# Designing a minibinder for an acyl-CoA thioesterase

The target is an acyl-CoA thioesterase from an Armatimonadota bacterium.

Target sequence: MSASYPLQTAIRVRTYELDSFGHVNNAEYLHYLEEARSEFLLQMGLSFHDFAAHHVQLVIVEASLRFVSPARYGDEIVIRGRCRDVRPASAWIDYVLTDRATGRVVATAETKGAFIDAATSKPCRAPEPFRTAFGAYTGAESG

Starting binder sequence: MSDFYDKFWKKARKKINKAAKDPDFNPYDNEMEITIKAVAPDDDDDSHFFYDFKIKVKIFKKKKS

The two are predicted to dock like this:
Amino acid sequence: MSASYPLQTAIRVRTYELDSFGHVNNAEYLHYLEEARSEFLLQMGLSFHDFAAHHVQLVIVEASLRFVSPARYGDEIVIRGRCRDVRPASAWIDYVLTDRATGRVVATAETKGAFIDAATSKPCRAPEPFRTAFGAYTGAESG
Amino acid sequence: MSDFYDKFWKKARKKINKAAKDPDFNPYDNEMEITIKAVAPDDDDDSHFFYDFKIKVKIFKKKKS
């Protein structure tokens, strides 16, 4: 794997996130991605205040998740991310979820975020600070 | 916007949960893939950005690598 993932966070599996076999319910990974995306935005320097000040929201309009192997109670899942295909009104985030203890790939994902005007709910262009921030976290020139 | 987010994730969760209960699904032998896309009512419609979404779930054998 040659791609750099400059964004990172970690989540520990909790008991209420498990199926009857003691594995994380696949649907709970949606929650993990939501938490990771919120953390990644903060790491990119984008706070709730920035969204409010520019009167925009970032909504997910496409997502793909692949559940590769189960995680279990007590596992710590490292979530690495990068931005890609940063466009005037949208950007993708790629995610790789691994078990910290073993390095085993648990899941992979991608989400496409699109900017909307908070007042009208219509599509709009990303304000300059947002596009610049996303562009800084693509991982392409980390070398 | 929370109503759209709630619908998006609620439908996705329901599809994933249904697929996970399939008697042929085994997380040790299978992988599961979900794809979700928001659907606009019209390419030129500017009244709402999206009003629905398409969800696809696939179950397949694990890779050998």

All structures and binding outcomes here are computed predictions, not measurements.

Trial 1. Does predicted binding rise after the binder edits I34V and K61L?

Result: No, it falls, and the start remains the working design. On the binder's first strand, V34 keeps the backbone hydrogen bond to target L65, but its shorter side chain packs only against F67, losing L65. Second-strand position 61 has no steady contact either way. Contacts with target V68 also disappear, and neither edit can be singled out.

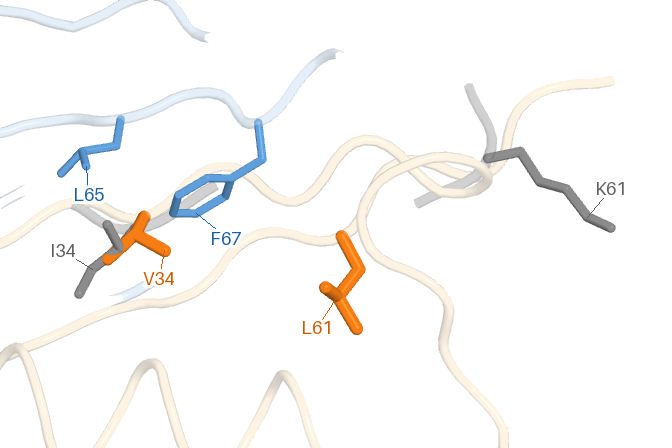
I34V and K61L with target L65 and F67, showing old side chains in gray, new ones in orange and target residues in blue. In every panel, a dashed line is a polar contact in that particular model; only those that persist from model to model count as bonds in the text.

Trial 2. Do A12I, R13Y and K63A weaken or strengthen the binder's modelled grip?

Result: Neither, it is essentially unchanged, and the edits are dropped. In the first helix, Y13 still rests against target A27 but loses arginine's hydrogen bond there and its salt bridge to E28, suggesting these are dispensable. Binder position 12 still only grazes target L30, and 63 stays out of contact.

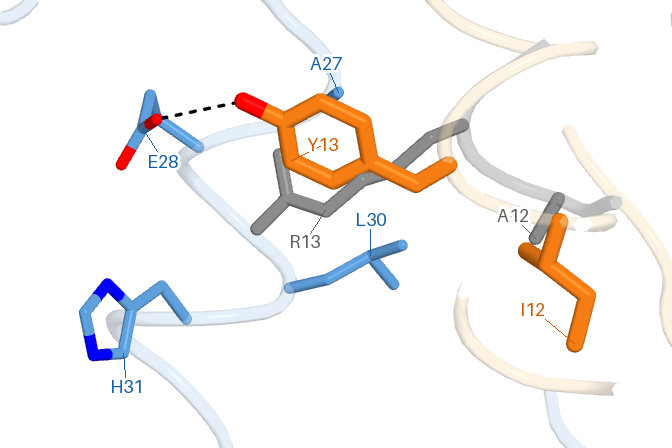
R13Y and A12I with target A27, E28, L30 and H31.

Trial 3. Can M1L and N17D be regarded as beneficial for engaging the target?

Result: No, they are predicted to be inconsequential and are not kept. At the binder's tip, L1 retains methionine's contacts with target V59 and I116 and adds Q57. In the first helix, D17 trades a faint touch on target A27 for a hydrogen bond to N25. Extra contacts need not bring a gain.

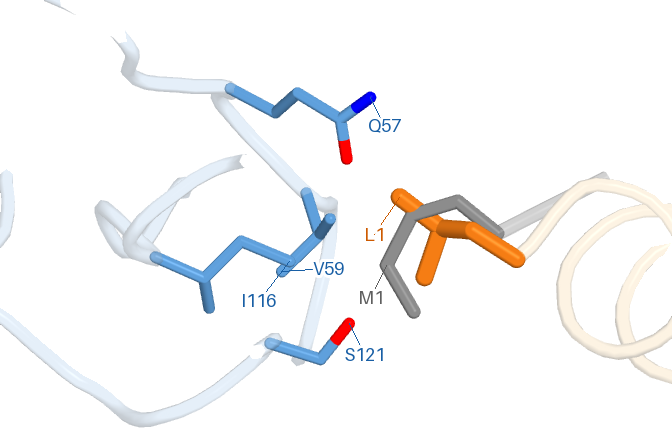
M1L with target Q57, V59, I116 and S121.

Trial 4. Does computed binding rise after F8Y, R13F and I34E?

Result: No, it falls sharply, leaving no reliable pose, and the edits are discarded. Previously, binder F8 lay against target I60, R13 against A27 and E28, and I34 against L65 and F67. Placing a charge beside those last two nonpolar residues is a plausible cause, though it is not isolated.

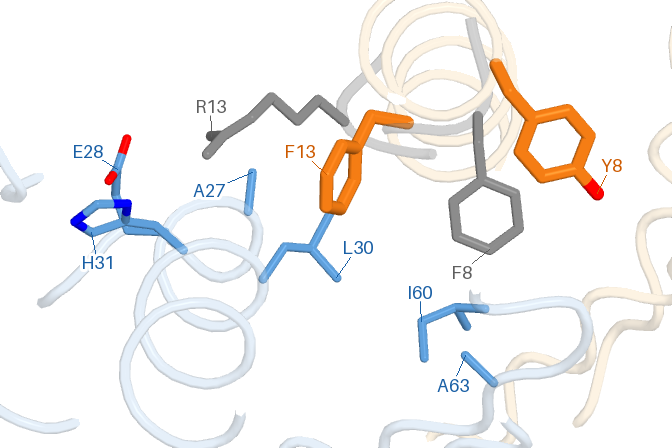
R13F and F8Y, overlaid on the working design's pose, with target A27, E28, L30, H31, I60 and A63.

Trial 5. Do M32F and K37E weaken or strengthen the predicted grip?

Result: They weaken it greatly, with no dependable placement for the binder, and are rejected. In the first strand, M32 had packed and paired backbones with target F67, while K37 lay against target E62. A rigid ring may fit poorly where methionine flexes, and E37 may repel E62.

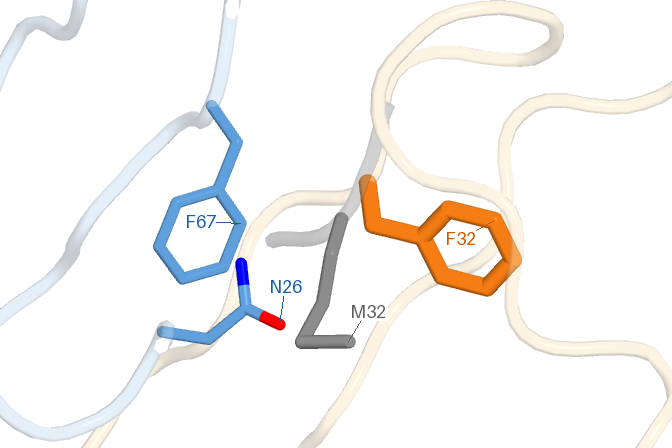
M32F with target N26 and F67.

Trial 6. Can P27F and F49L be considered beneficial?

Result: No, they are predicted to be detrimental and are set aside. Binder loop residue F27 extends proline's contact with target P70 to F67, V68 and S69. In the second helix, L49 packs against target S121 and K122, where phenylalanine only brushed S121. However, binder Y28 loses its packing and hydrogen bond with target H23, and I34 its packing on L65, perhaps outweighing the gains.

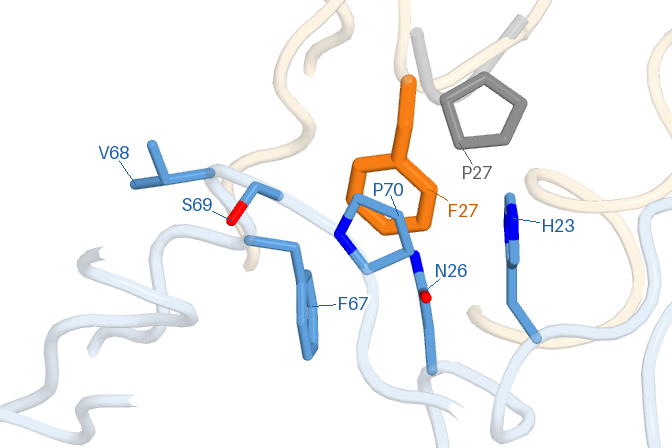
P27F with target H23, N26 and F67 through P70.

Trial 7. Does predicted binding rise after W9M, D24K and P27Y?

Result: Yes, it rises, and all three enter the working design. Binder Y27 covers target F67 through P70, as phenylalanine did, and adds a hydrogen bond to N26, which may offset Y28 again losing target H23. First-helix M9 touches target H31 as well as L30, while loop position 24 stays out of contact. Binder F4 gains target V59, and Y5 hydrogen-bonds to target E34. The credit belongs to the set.

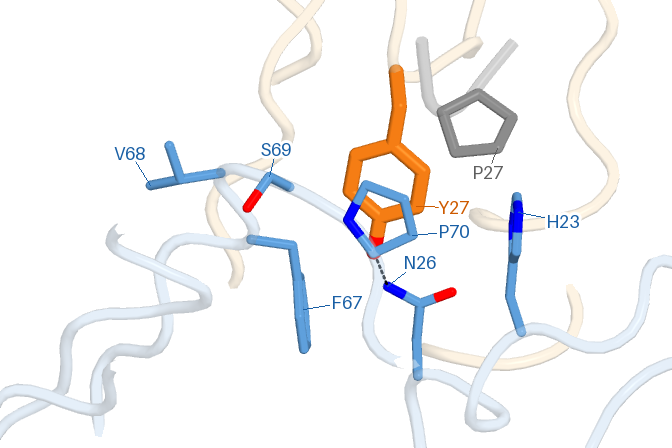
P27Y with target H23, N26 and F67 through P70.

Trial 8. Do I16F and E31P weaken or strengthen the modelled grip?

Result: They weaken it severely and are dropped. First-helix F16 keeps target N26, A27 and L30 but loses F67. First-strand P31 forfeits the salt bridge to target R66 and the packing on V68, merely skimming F67. Proline also lacks a backbone NH and may disturb the strand.

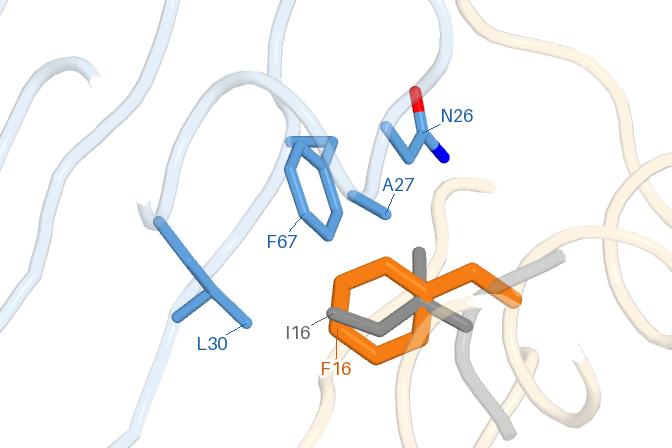
I16F with target N26, A27, L30 and F67.

Trial 9. Can F4P and I36V be regarded as helping engagement?

Result: No, they are predicted to be detrimental and are not kept. Binder V36 preserves the backbone bond to target A63. P4 loses phenylalanine's contact with target V59, and neighbouring Y5 loses its hydrogen bond to target E34. Removing a ring and putting proline in the first helix seems the likelier cause.

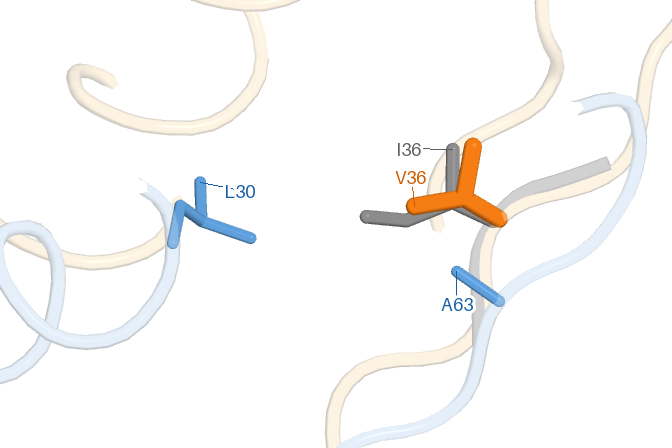
I36V with target L30 and A63.

Trial 10. Does computed binding rise after Y5D, E33L and A38E?

Result: No, it stays flat, so the working design stands. Binder D5 loses tyrosine's contacts with target E34 and only grazes L58 through I60. On the first strand, L33 packs more closely against target R66, while E38 keeps its backbone bond to V61 but not the packing. Gains and losses may cancel.

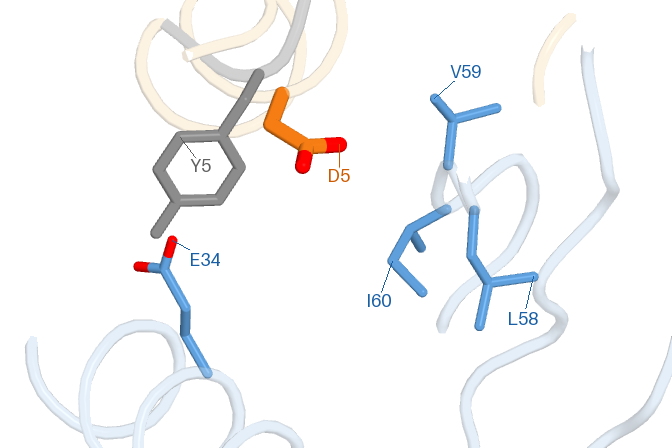
Y5D with target E34, L58, V59 and I60.

Trial 11. Do E31D and I34S weaken or strengthen the expected grip?

Result: They weaken it drastically, leaving no trustworthy pose, and are discarded. Aspartate keeps binder E31's charge but may be too short to reach target R66. Serine removes the nonpolar side chain that met target F67. As in trial 4, a polar residue at 34 accompanies a large loss, again alongside another change.

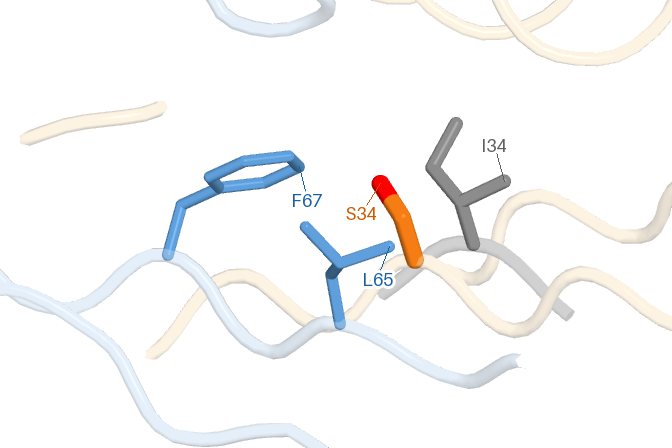
I34S with target L65 and F67.

Trial 12. Can F8T, R13L and I36M be counted as beneficial?

Result: No, their predicted effect is negligible, and they are dropped. Binder T8 gives up the ring's contacts with target I60 and A63. L13 keeps target A27 and exchanges the E28 salt bridge for packing on L30 and H31, while M36 adds packing on L30 and A63. New nonpolar contacts may compensate for the missing ring.

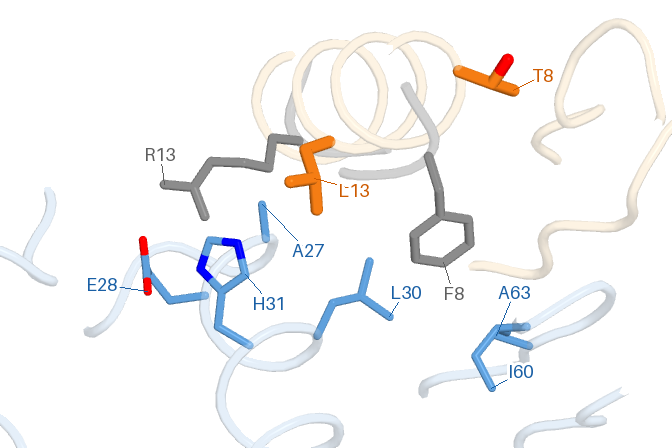
R13L and F8T with target A27, E28, L30, H31, I60 and A63.

Trial 13. Does predicted binding rise after F8R, Y27M and M32I?

Result: No, it falls steeply, with no reliable pose, and the edits are rejected. R8 puts a charge where the binder met nonpolar target I60 and A63. M27 removes the ring along target F67 through P70 and the hydroxyl bonded to N26. Branched I32 replaces a flexible residue against target N26 and F67. Any of these could contribute.

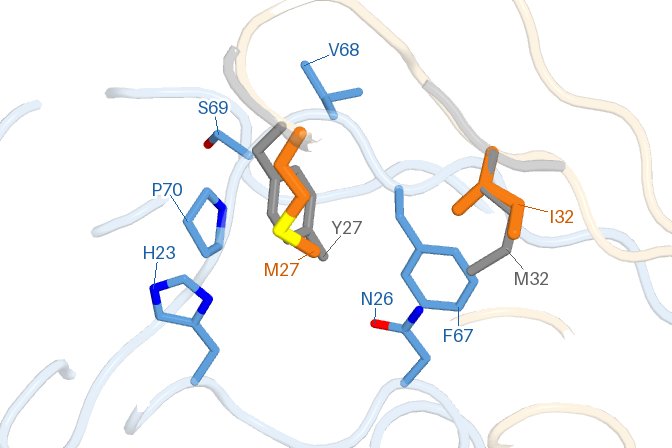
Y27M and M32I with target H23, N26 and F67 through P70.

Trial 14. Do R13E, N30H and E33K weaken or strengthen the modelled grip?

Result: They weaken it and are not kept. Binder E13 retains target A27 and hydrogen-bonds to H31, but replaces the salt bridge to E28 with a like charge. On the first strand, H30 loses a faint contact with target V68, and K33 brings positive charge near target R66. Repulsion at either charged site is plausible.

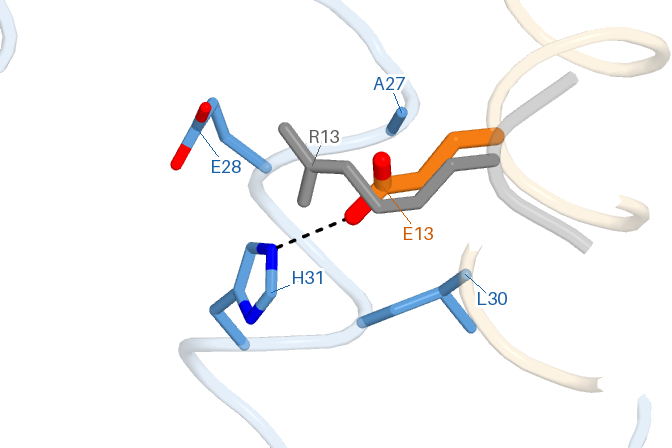
R13E with target A27, E28, L30 and H31.

Trial 15. Can F4W and E31R be regarded as beneficial for engagement?

Result: No, they are predicted to be detrimental and are set aside. Binder W4 keeps target V59 and adds a hydrogen bond to the I60 backbone. R31 loses the salt bridge to target R66 and only brushes F67 and V68. Every replacement of binder E31 has accompanied a loss, suggesting that both its charge and its length matter.

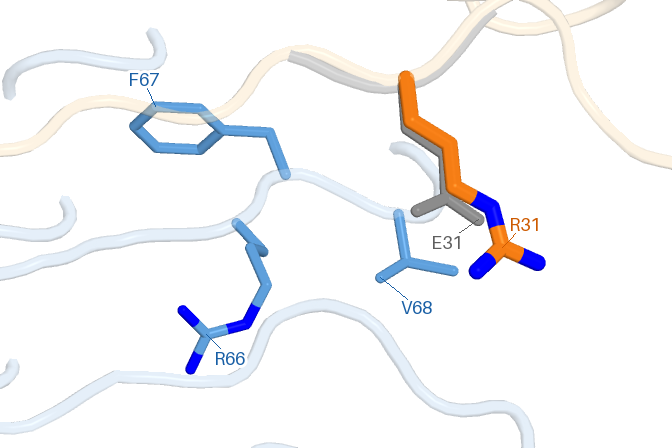
E31R with target R66, F67 and V68.

Trial 16. Does computed binding rise after I34V and I36V?

Result: Yes, it rises, and both join the working design. The valines keep their backbone bonds to target L65 and A63, though V34 no longer packs against F67. Binder F4 gains target V61, and Y5 gains V59 and I60, while R13 loses its salt bridge to E28. Smaller strand side chains may let the helix settle differently. Each edit appeared earlier in a losing pair, so context seems to matter.

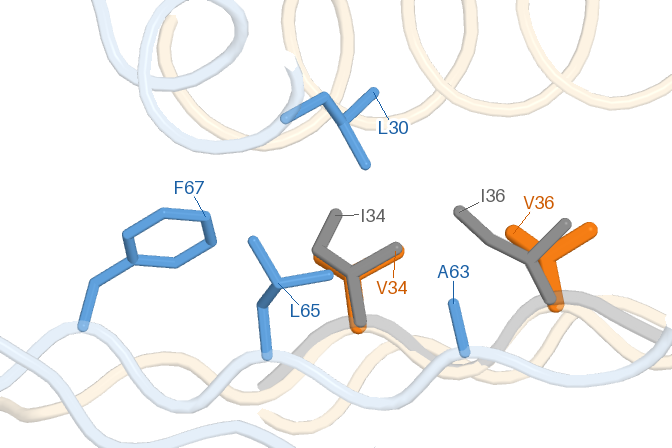
I34V and I36V with target L30, A63, L65 and F67.

Trial 17. Do R13M and K61L weaken or strengthen the predicted grip?

Result: They strengthen it, and both are carried forward. Where arginine touched only target A27, M13 lies across A27, E28, L30 and H31, a partly nonpolar patch that may suit a long, flexible, uncharged side chain. Binder F50 gains target I116 and P123. L61 makes no steady contact, but an indirect contribution cannot be excluded.

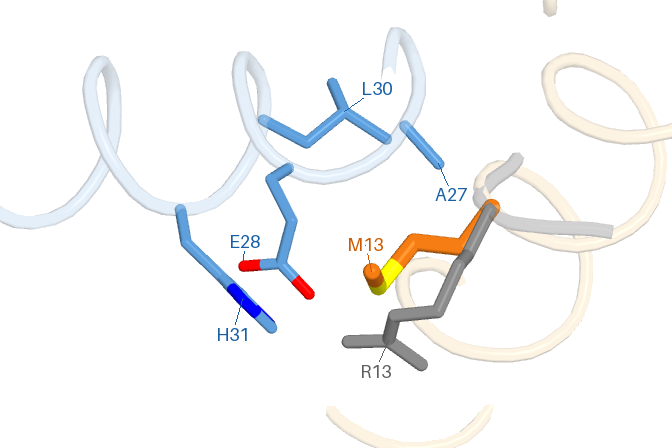
R13M with target A27, E28, L30 and H31.

The best design overall comes from trial 17 and carries W9M, R13M, D24K, P27Y, I34V, I36V and K61L. It is predicted to bind far better than the start, with a confidently modelled interface.

Final binder sequence: MSDFYDKFMKKAMKKINKAAKDPKFNYYDNEMEVTVKAVAPDDDDDSHFFYDFKIKVKIFLKKKS

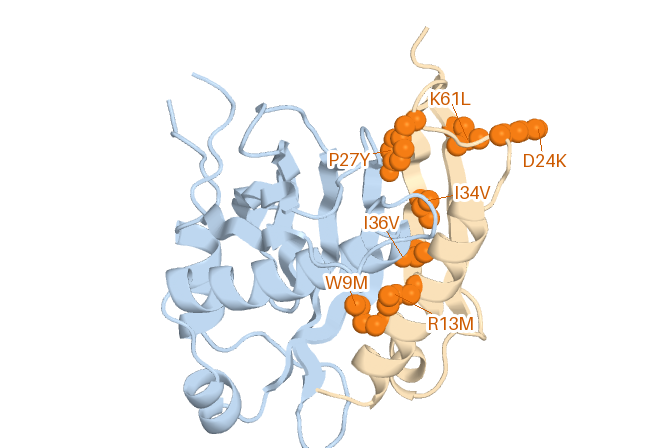
The final complex, with the target in pale blue, the binder in pale orange and side chains that differ from the start as orange spheres.

What does this target want from a binder? The predictions favor a strand whose positions 32, 34, 36 and 38 pair backbones with target F67, L65, A63 and V61. They favor methionine at 32, valines together at 34 and 36, and glutamate at 31 for target R66.

Beside that strand, they favor a helix with aromatic residues at 4, 5 and 8 over target V59 through E62, although 5 and 8 tolerate change in some combinations. M9, M13 and I16 supply nonpolar side chains around target A27 and L30. In the loop, tyrosine at 27 offers both a ring for target F67 through P70 and a hydroxyl for N26.

The predictions argue against polar residues at binder position 34, replacing E31 or M32, proline at 4, and like charges facing target E28, E62 or R66. Because every trial combines edits, these preferences remain inferences.